The part of the target this binder covers is a mostly helical surface that mixes a greasy groove with a rim of charged side chains, many of them positive. The target is a transcriptional regulator from Lactobacillus, and the binder is a 63-residue minibinder that lays two helices across that surface. Treat every structure and binding effect below as a plausible estimate from computed models; none of it was measured.

Target sequence: MMADKVEKFSEVMDQFRSYIAFSKRFYGDEIKLSNVTPQQGRTLMYIQANPGIIQRELADNFHLRNASVTNMLKNLERDGYIERKQDEKSARIKRIYITDLGKQQVVEIEKKFDAILKKLSERVDEGLIDQLLPLLKELNKEVRK
Starting binder: SRRENRLKEKLFIAEIGMVEEAVRQDPGDEEAKRYLAVLRKQLGDVLEEMDRELAEAEAEEEQ

Here is the predicted structure of the unmutated complex.
């Protein structure tokens, strides 16, 4: 009956939500072993992609209050992950650049996340993955008709 | 890039989990609730970009 189908589909959606809830915990636990917070990591990635960015642009991009960004940048500079240089044309403007040590932090976070995914995948039978992937691709096609 | 977006996704997921826990411990913290909404929106933007990247990759495989 149609009611049974809706219930089955809801159970599929519950499994997606369950995995997302699990991933919040296990990514959160892994980054606690890092030298940077998730917000700091995202900020380092953004500075790396936008060398010479100024503090206001950073605050606007992340929808953060300027005081919060000021404190975060002080911590990142103290730890050697960024440097701030006065603009050649305006002494009131400081431009922000990622350092080599800051770039290394981004790489180390990625390696830690990759290592966890590798460990999780080792618990899962490859045959299950092979069956699941085409089913998920087909589900995504059907819901987008 | 897909590699960068995957890393952004994981960082957003981790931070959202931390802020959700902070809100559970202090449900009166309206600033944390507003920040959580921003994080969820930004994750949504990353996920939409990743979905477009996945669709492009699948189209190329079918050729």
């Amino acid at each position: 009956m149609m009611a049974d189908k809706v219930e089955k589909f809801s159970e599929v959606m519950d499994q997606f939500r369950s995995y997302i809830a699990f991933s919040k915990r296990f990514y959160g636990d892994e980054i606690k072993l890092s030298n940077v917070t998730p917000q700091q990591g995202r900020t380092l990635m953004y500075i790396q992609a936008n060398p010479g960015i100024i503090q206001r642009e950073l605050a606007d991009n992340f929808h953060l209050r300027n005081a919060s960004v000021t404190n975060m940048l002080k911590n990142l500079e103290r730890d050697g992950y960024i440097e701030r240089k006065q603009d050649e044309k305006s002494a009131r403007i400081k431009r922000i650049y990622i350092t080599d040590l800051g770039k290394q932090q981004v790489v180390e976070i990625e390696k830690k996340f990759d290592a966890i995914l590798k460990k999780l995948s080792e618990r899962v039978d490859e045959g299950l993955i092979d069956q699941l992937l085409p089913l998920l691709k087909e589900l995504n096609k059907e819901v987008r008709k | 890039s897909r590699r960068e977006n995957r890393l952004k996704e994981k960082l957003f997921i981790a931070e959202i989990g931390m802020v959700e826990e902070a809100v559970r411990q202090d449900p009166g913290d309206e600033e944390a609730k507003r920040y959580l909404a921003v994080l969820r929106k930004q994750l949504g933007d990353v996920l939409e970009e990743m979905d477009r990247e996945l669709a492009e990759a699948e189209a190329e495989e079918e050729q």

In the starting model, the binder's first helix filled the groove. L7 sat against target M45, E110 and F113, L11 against P38, G41, R42 and F113, and A14 against Y27 and P38. Charged binder residues worked the edges: R3 paired with target E110, E15 with R42, and E20 with K24. On the second helix, Y35 hydrogen-bonded to Q39 and R42 and rested on L64, Q42's side chain hydrogen-bonded to the backbone of N61, and E31 and D51 formed salt bridges with R65 and R144. Each step below was compared with the best design so far, which I'll call the reference.

The first step combined K8W, G17E and Y35L. K8 lay against target M45, G17 only grazed K24, and Y35 made the hydrogen bonds and the L64 contact just described. The variant was built from the reference, and toward the target it was predicted to be a much weaker binder. The model gave no trustworthy placement, so there were no new contacts to read. Leucine can't hydrogen-bond through its side chain, which may be part of the loss, though three mutations came together.

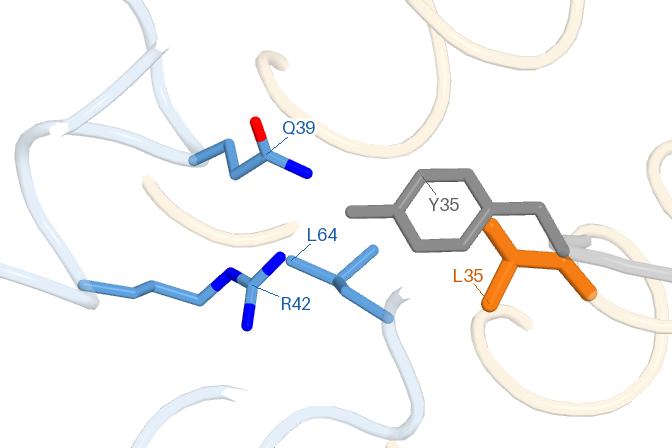
Binder mutation Y35L in orange over the old side chain in gray, with target residues Q39, R42 and L64 in blue. Only one of the repeated predictions is pictured each time, with dashes for its possible hydrogen bonds; some don't hold up in repeat predictions, and the text doesn't count them.

The next step paired L11M with L39F. L11 was in the groove against P38, G41, R42 and F113, while L39, on the second helix, just reached R42. Should the binder carry both, its affinity for the target was predicted to fall sharply. No dependable pose came back. The bulkier ring at 39 may have fitted poorly, but the contacts can't settle that.

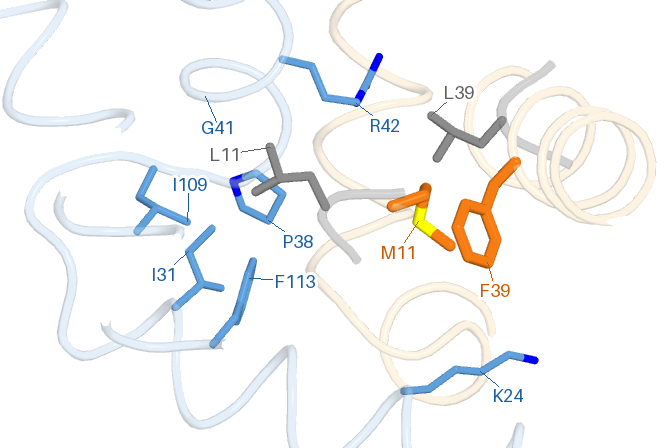
Binder mutations L11M and L39F, shown with target residues K24, I31, P38, G41, R42, I109 and F113.

Then came E4D with A14G. E4 was at the fringe near target M45, and A14 touched Y27 and P38 from the middle of the first helix. Summary for the pair: a large predicted setback, again without a reliable pose. Glycine has no side chain to offer the groove and makes a helix more flexible, so A14G is a reasonable suspect, but E4D wasn't tested apart from it.

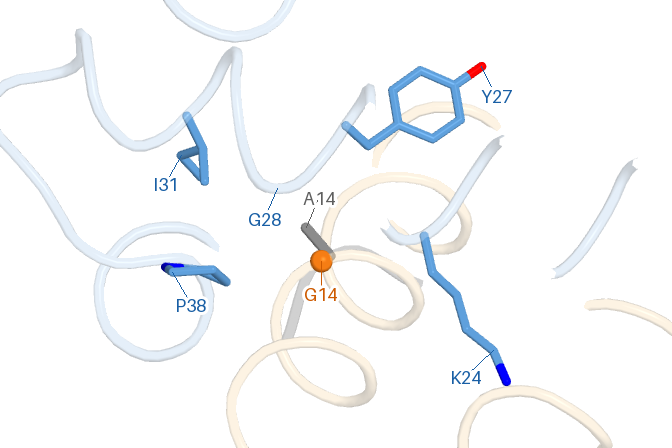
Binder mutation A14G, shown with target residues K24, Y27, G28, I31 and P38.

Position 14 came up in the following step too, as A14L alongside R2M. R2 had no steady contact with the target, and A14 still had its contacts with Y27 and P38. Judged against the reference, this variant's predicted hold on the target was firmer, so R2M and A14L were both carried forward. L14 now lay against I31, P38 and F113. E61 and E62 picked up salt bridges with K137 and K141, while E20 lost its bridge to K24 and E15 its contact with P38. The larger greasy side chain probably filled the groove better; M2 touched nothing steadily, though its share wasn't isolated.

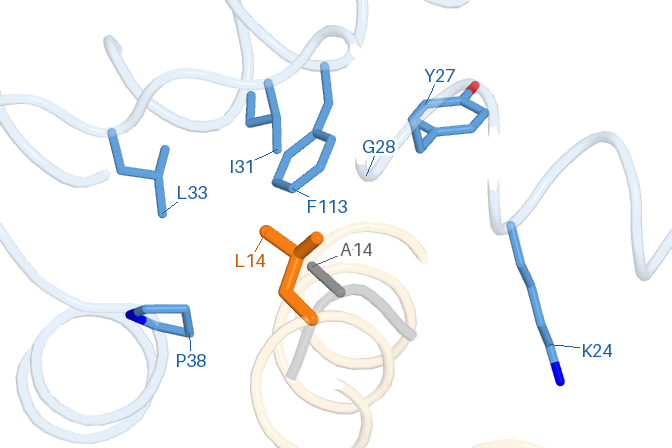
Binder mutation A14L, shown with target residues K24, Y27, G28, I31, L33, P38 and F113.

With that as the reference, the next step was L11G plus Y35F. L11 had its four groove contacts, and Y35 its hydrogen bonds to Q39 and R42 and its contact with L64. Swapped into the reference, the pair was predicted to impair binding badly, and no confident placement was found. Phenylalanine keeps tyrosine's ring but not its hydroxyl, and glycine gives up leucine's whole side chain. Either loss could matter; the step doesn't say which did.

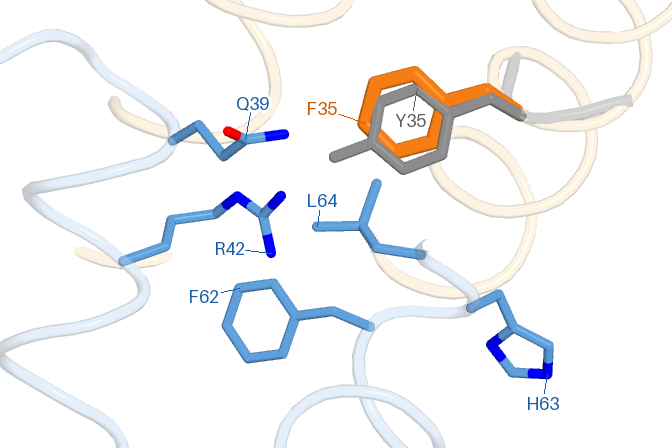
Binder mutation Y35F, shown with target residues Q39, R42, F62, H63 and L64.

L14P and R34D were tried next. L14 was in the groove against I31, P38 and F113; R34, on the second helix, had no steady target contact. The variant was predicted to engage the target far less strongly than the reference did, with no usable pose. Proline disrupts helices, and position 14 is in the middle of one, so that is the likelier cause, even if R34D can't be cleared.

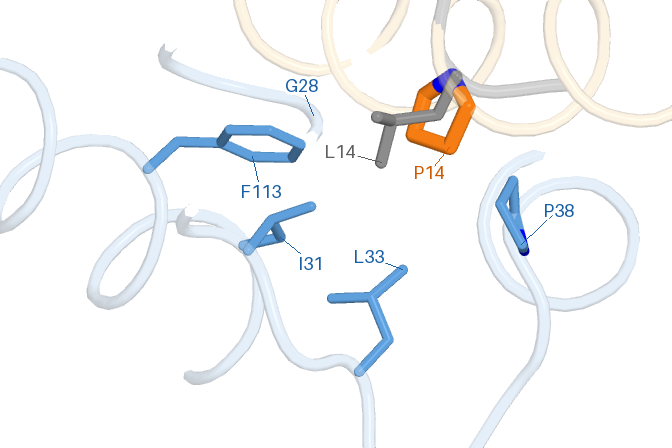
Binder mutation L14P, shown with target residues G28, I31, L33, P38 and F113.

The step after that held L14E, D51E and E58M. L14 had the same groove contacts, D51 bridged to target R144, and E58 brushed K137. This variant, built from the reference, was predicted to be much the weaker binder toward the target. Its pose couldn't be trusted. A charged glutamate suits a greasy groove poorly, which probably counted against L14E, though the other two mutations may have contributed.

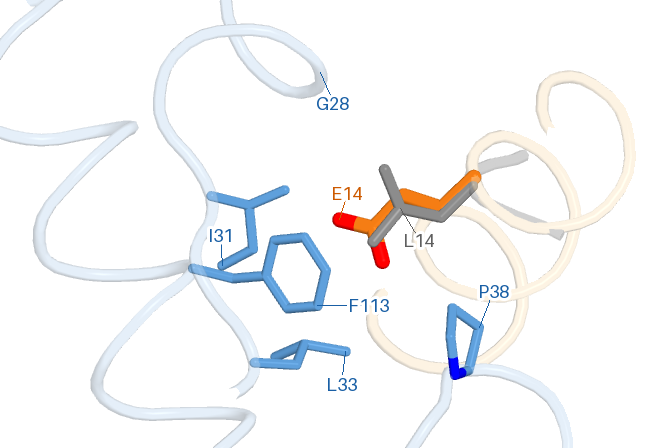
Binder mutation L14E, shown with target residues G28, I31, L33, P38 and F113.

E15T and E58L followed. E15 rested on Q39 and formed a salt bridge with R42, and E58 was at the edge by K137. Should the binder carry these two, the prediction was a steep fall in affinity. The model settled on no clear pose. Both mutations swap a negative side chain for an uncharged one near a positive target residue, and the lost pairing with R42 is the more obvious cost.

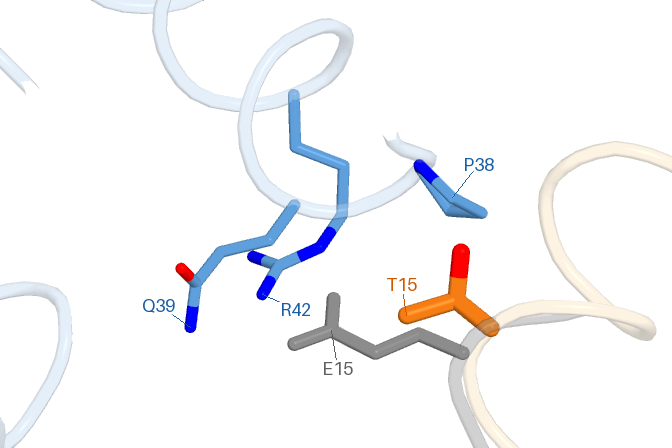
Binder mutation E15T, shown with target residues P38, Q39 and R42.

Next up were K10L, R34K and V38A. K10 lay along Y27 and F113, R34 was free of steady contacts, and V38 sat on H63. Summary for the trio: a large setback, by prediction. Here there was a pose to look at, and L10 and A38 touched the same target residues as before. R3 lost its packing on E110 and L11 its contact with G41. Those changes look too small to explain the drop; the lost positive charge at 10 may have played a part.

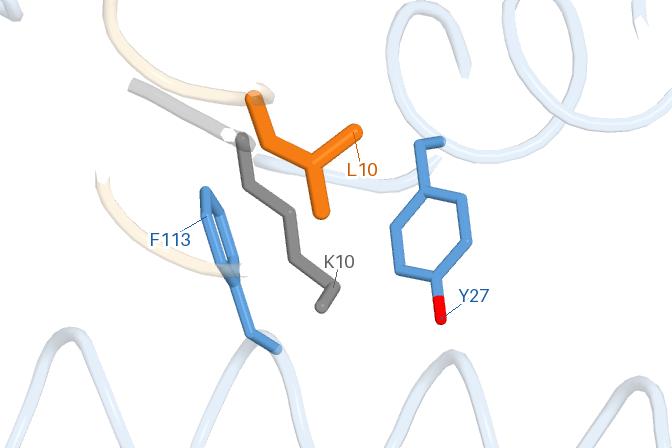
Binder mutation K10L, shown with target residues Y27 and F113.

The step after this combined L11F, L39Y and E61Q. L11 was in its groove position, L39 was just within reach of R42, and E61 made a salt bridge with K137. Judged against the reference, the variant's predicted hold on the target was far looser, and no reliable pose emerged. Phenylalanine is bulkier than leucine and may not have fitted the space L11 filled, while glutamine can't form E61's salt bridge. The blame can't be divided between them.

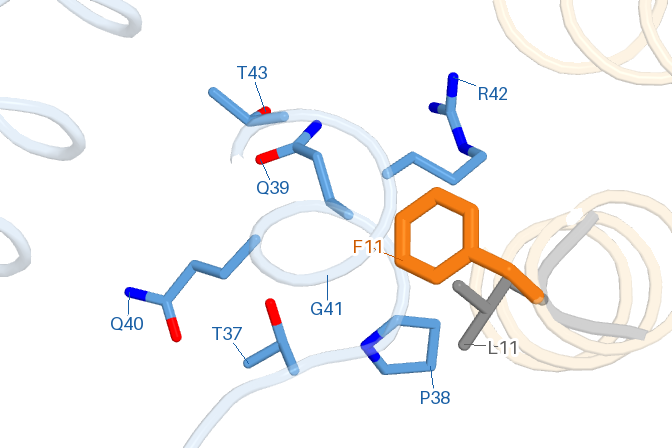
Binder mutation L11F, shown with target residues T37, P38, Q39, Q40, G41, R42 and T43.

I13N, M18Q and A55I were then tried together. I13 touched K24, M18 touched P38, and A55, far along the second helix, had no steady contact. Swapped into the reference, the three were predicted to improve binding, and all three were carried forward. N13 now only skimmed K24, Q18 stayed on P38, and I55 gained a contact with R144. That new contact is the clearest gain, and polar side chains may simply be tolerated at 13 and 18, but the mutations were never separated.

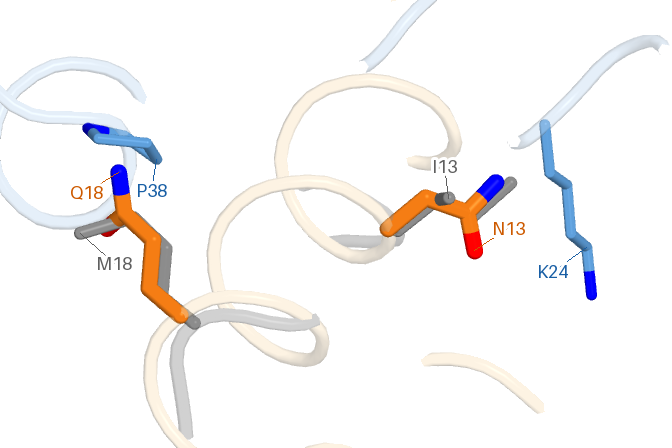
Binder mutations I13N and M18Q, shown with target residues K24 and P38.

From this new reference, the next step was K10E with I55L. K10 lay on Y27 and F113, and I55 on R144. The variant was predicted to engage the target less strongly than the reference did, a plain loss rather than a drastic one. Both new side chains kept the old contacts, and L7 even gained one with I109, so the contact list doesn't explain the result. Reversing the charge at 10 is a possible cause.

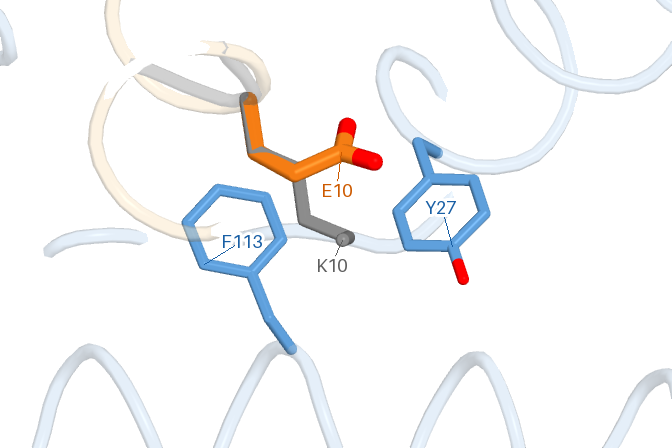
Binder mutation K10E, shown with target residues Y27 and F113.

K10L returned in the next step, this time with L14G and D51E. K10 touched Y27 and F113, L14 had I31, L33, P38 and F113 around it, and D51 bridged to R144. Built from the reference, the variant was predicted to be a far weaker binder toward the target, with no firm pose. Trading L14 for glycine empties a well-filled spot in the groove, which is probably a large part of it.

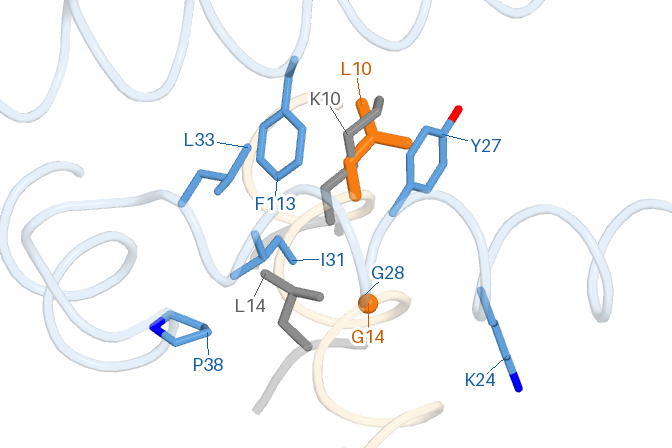
Binder mutations K10L and L14G, shown with target residues K24, Y27, G28, I31, L33, P38 and F113.

Then R3H, Q18F and V38A. R3 formed salt bridges with E110 and D114, Q18 lay on P38, and V38 on H63. Should the binder carry all three, its affinity was predicted to drop heavily. H3 merely skimmed E110, while F18 and A38 kept their contacts. E15's side chain gained a hydrogen bond to the backbone of Q39, but L14 lost F113 and Q42 lost its hydrogen bond to N61. Histidine usually carries less positive charge than arginine, which fits the lost salt bridges.

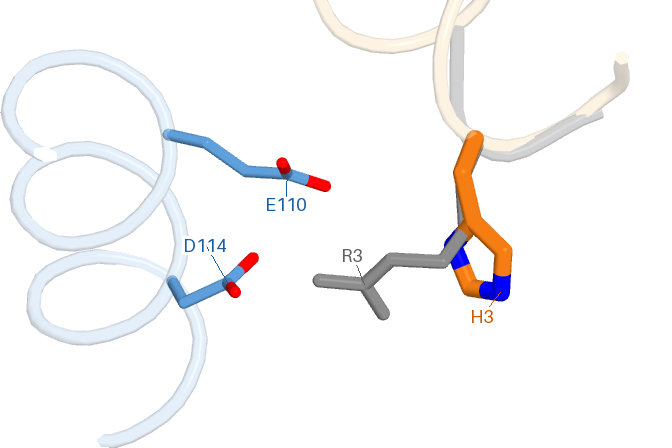
Binder mutation R3H, shown with target residues E110 and D114.

E15I and E31N came next. E15 sat on Q39 and bridged to R42; E31 bridged to R65. Summary for this pair: a large predicted setback, with no dependable pose. Both mutations remove a negative charge that had faced a target arginine, so losing those pairings is the natural inference.

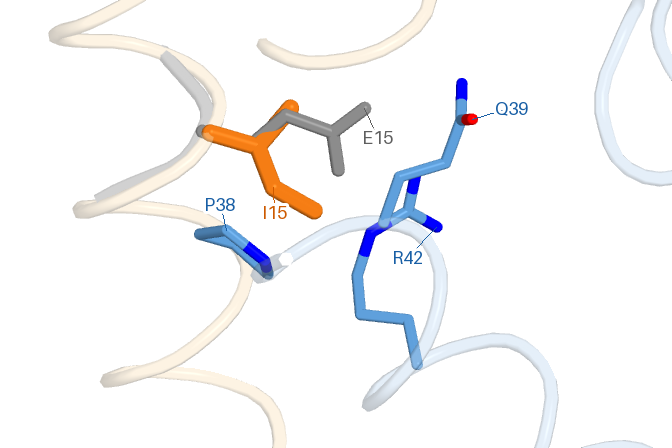
Binder mutation E15I, shown with target residues P38, Q39 and R42.

The last step was L11Q, L39F and E61F. L11 was in the groove, L39 at the edge of R42, and E61 bridged to K137. Judged against the reference, the predicted hold on the target was far looser. The binder had moved to a different pose: Q11 and F61 had no steady contacts, and F39 now lay against E110, F113, D114 and L117. Polar glutamine is a poor stand-in for leucine in a greasy groove, which may have helped unseat the old pose.

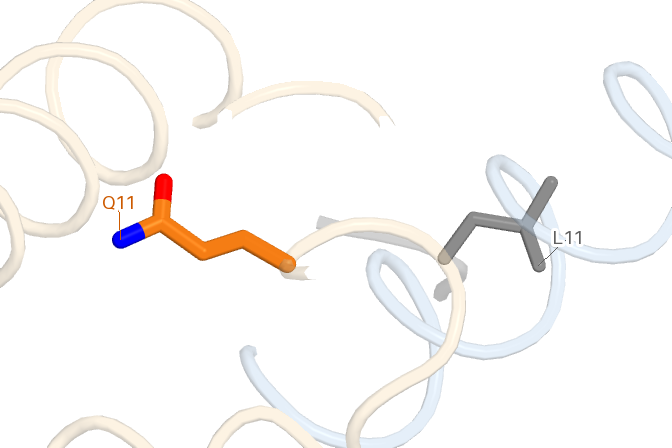
Binder mutation L11Q, with the old binder laid onto the new pose; no target residue is close enough to be drawn.

So the best design overall was the starting binder plus R2M, A14L, I13N, M18Q and A55I, predicted to bind far better than the start.

Final binder: SMRENRLKEKLFNLEIGQVEEAVRQDPGDEEAKRYLAVLRKQLGDVLEEMDRELIEAEAEEEQ

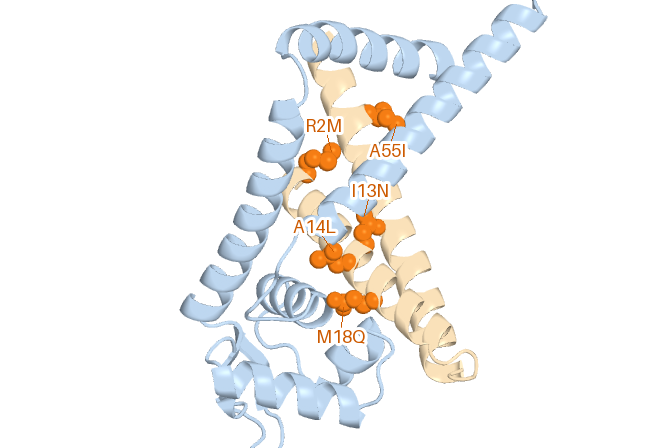
The whole final complex, target in pale blue and binder in pale orange, with the side chains that differ from the start as orange spheres.

As for what this target wants, the predictions favor a greasy first-helix core. Keep leucine at 11, where methionine, glycine, phenylalanine and glutamine all came with large losses, and leucine at 14, where glycine, proline and glutamate did too. Around that core, they favor matching charges: arginine at 3 for E110 and D114, and glutamate at 15 and 31 for R42 and R65. Glutamate at 61 fits K137 in the same way. Lysine at 10 looks worth keeping, since neither leucine nor glutamate did well there, though the contacts don't show why. Tyrosine at 35 seems to need both its ring and its hydroxyl. Positions 13 and 18 appear to accept polar residues, and isoleucine at 55 can reach R144. What to avoid, on these predictions, is a helix breaker or a charge in the groove, an aromatic at 39, and uncharged swaps where the binder faces the target's arginines and lysines. Nearly all of this rests on mutations made in groups, so single mutations would be the best next test.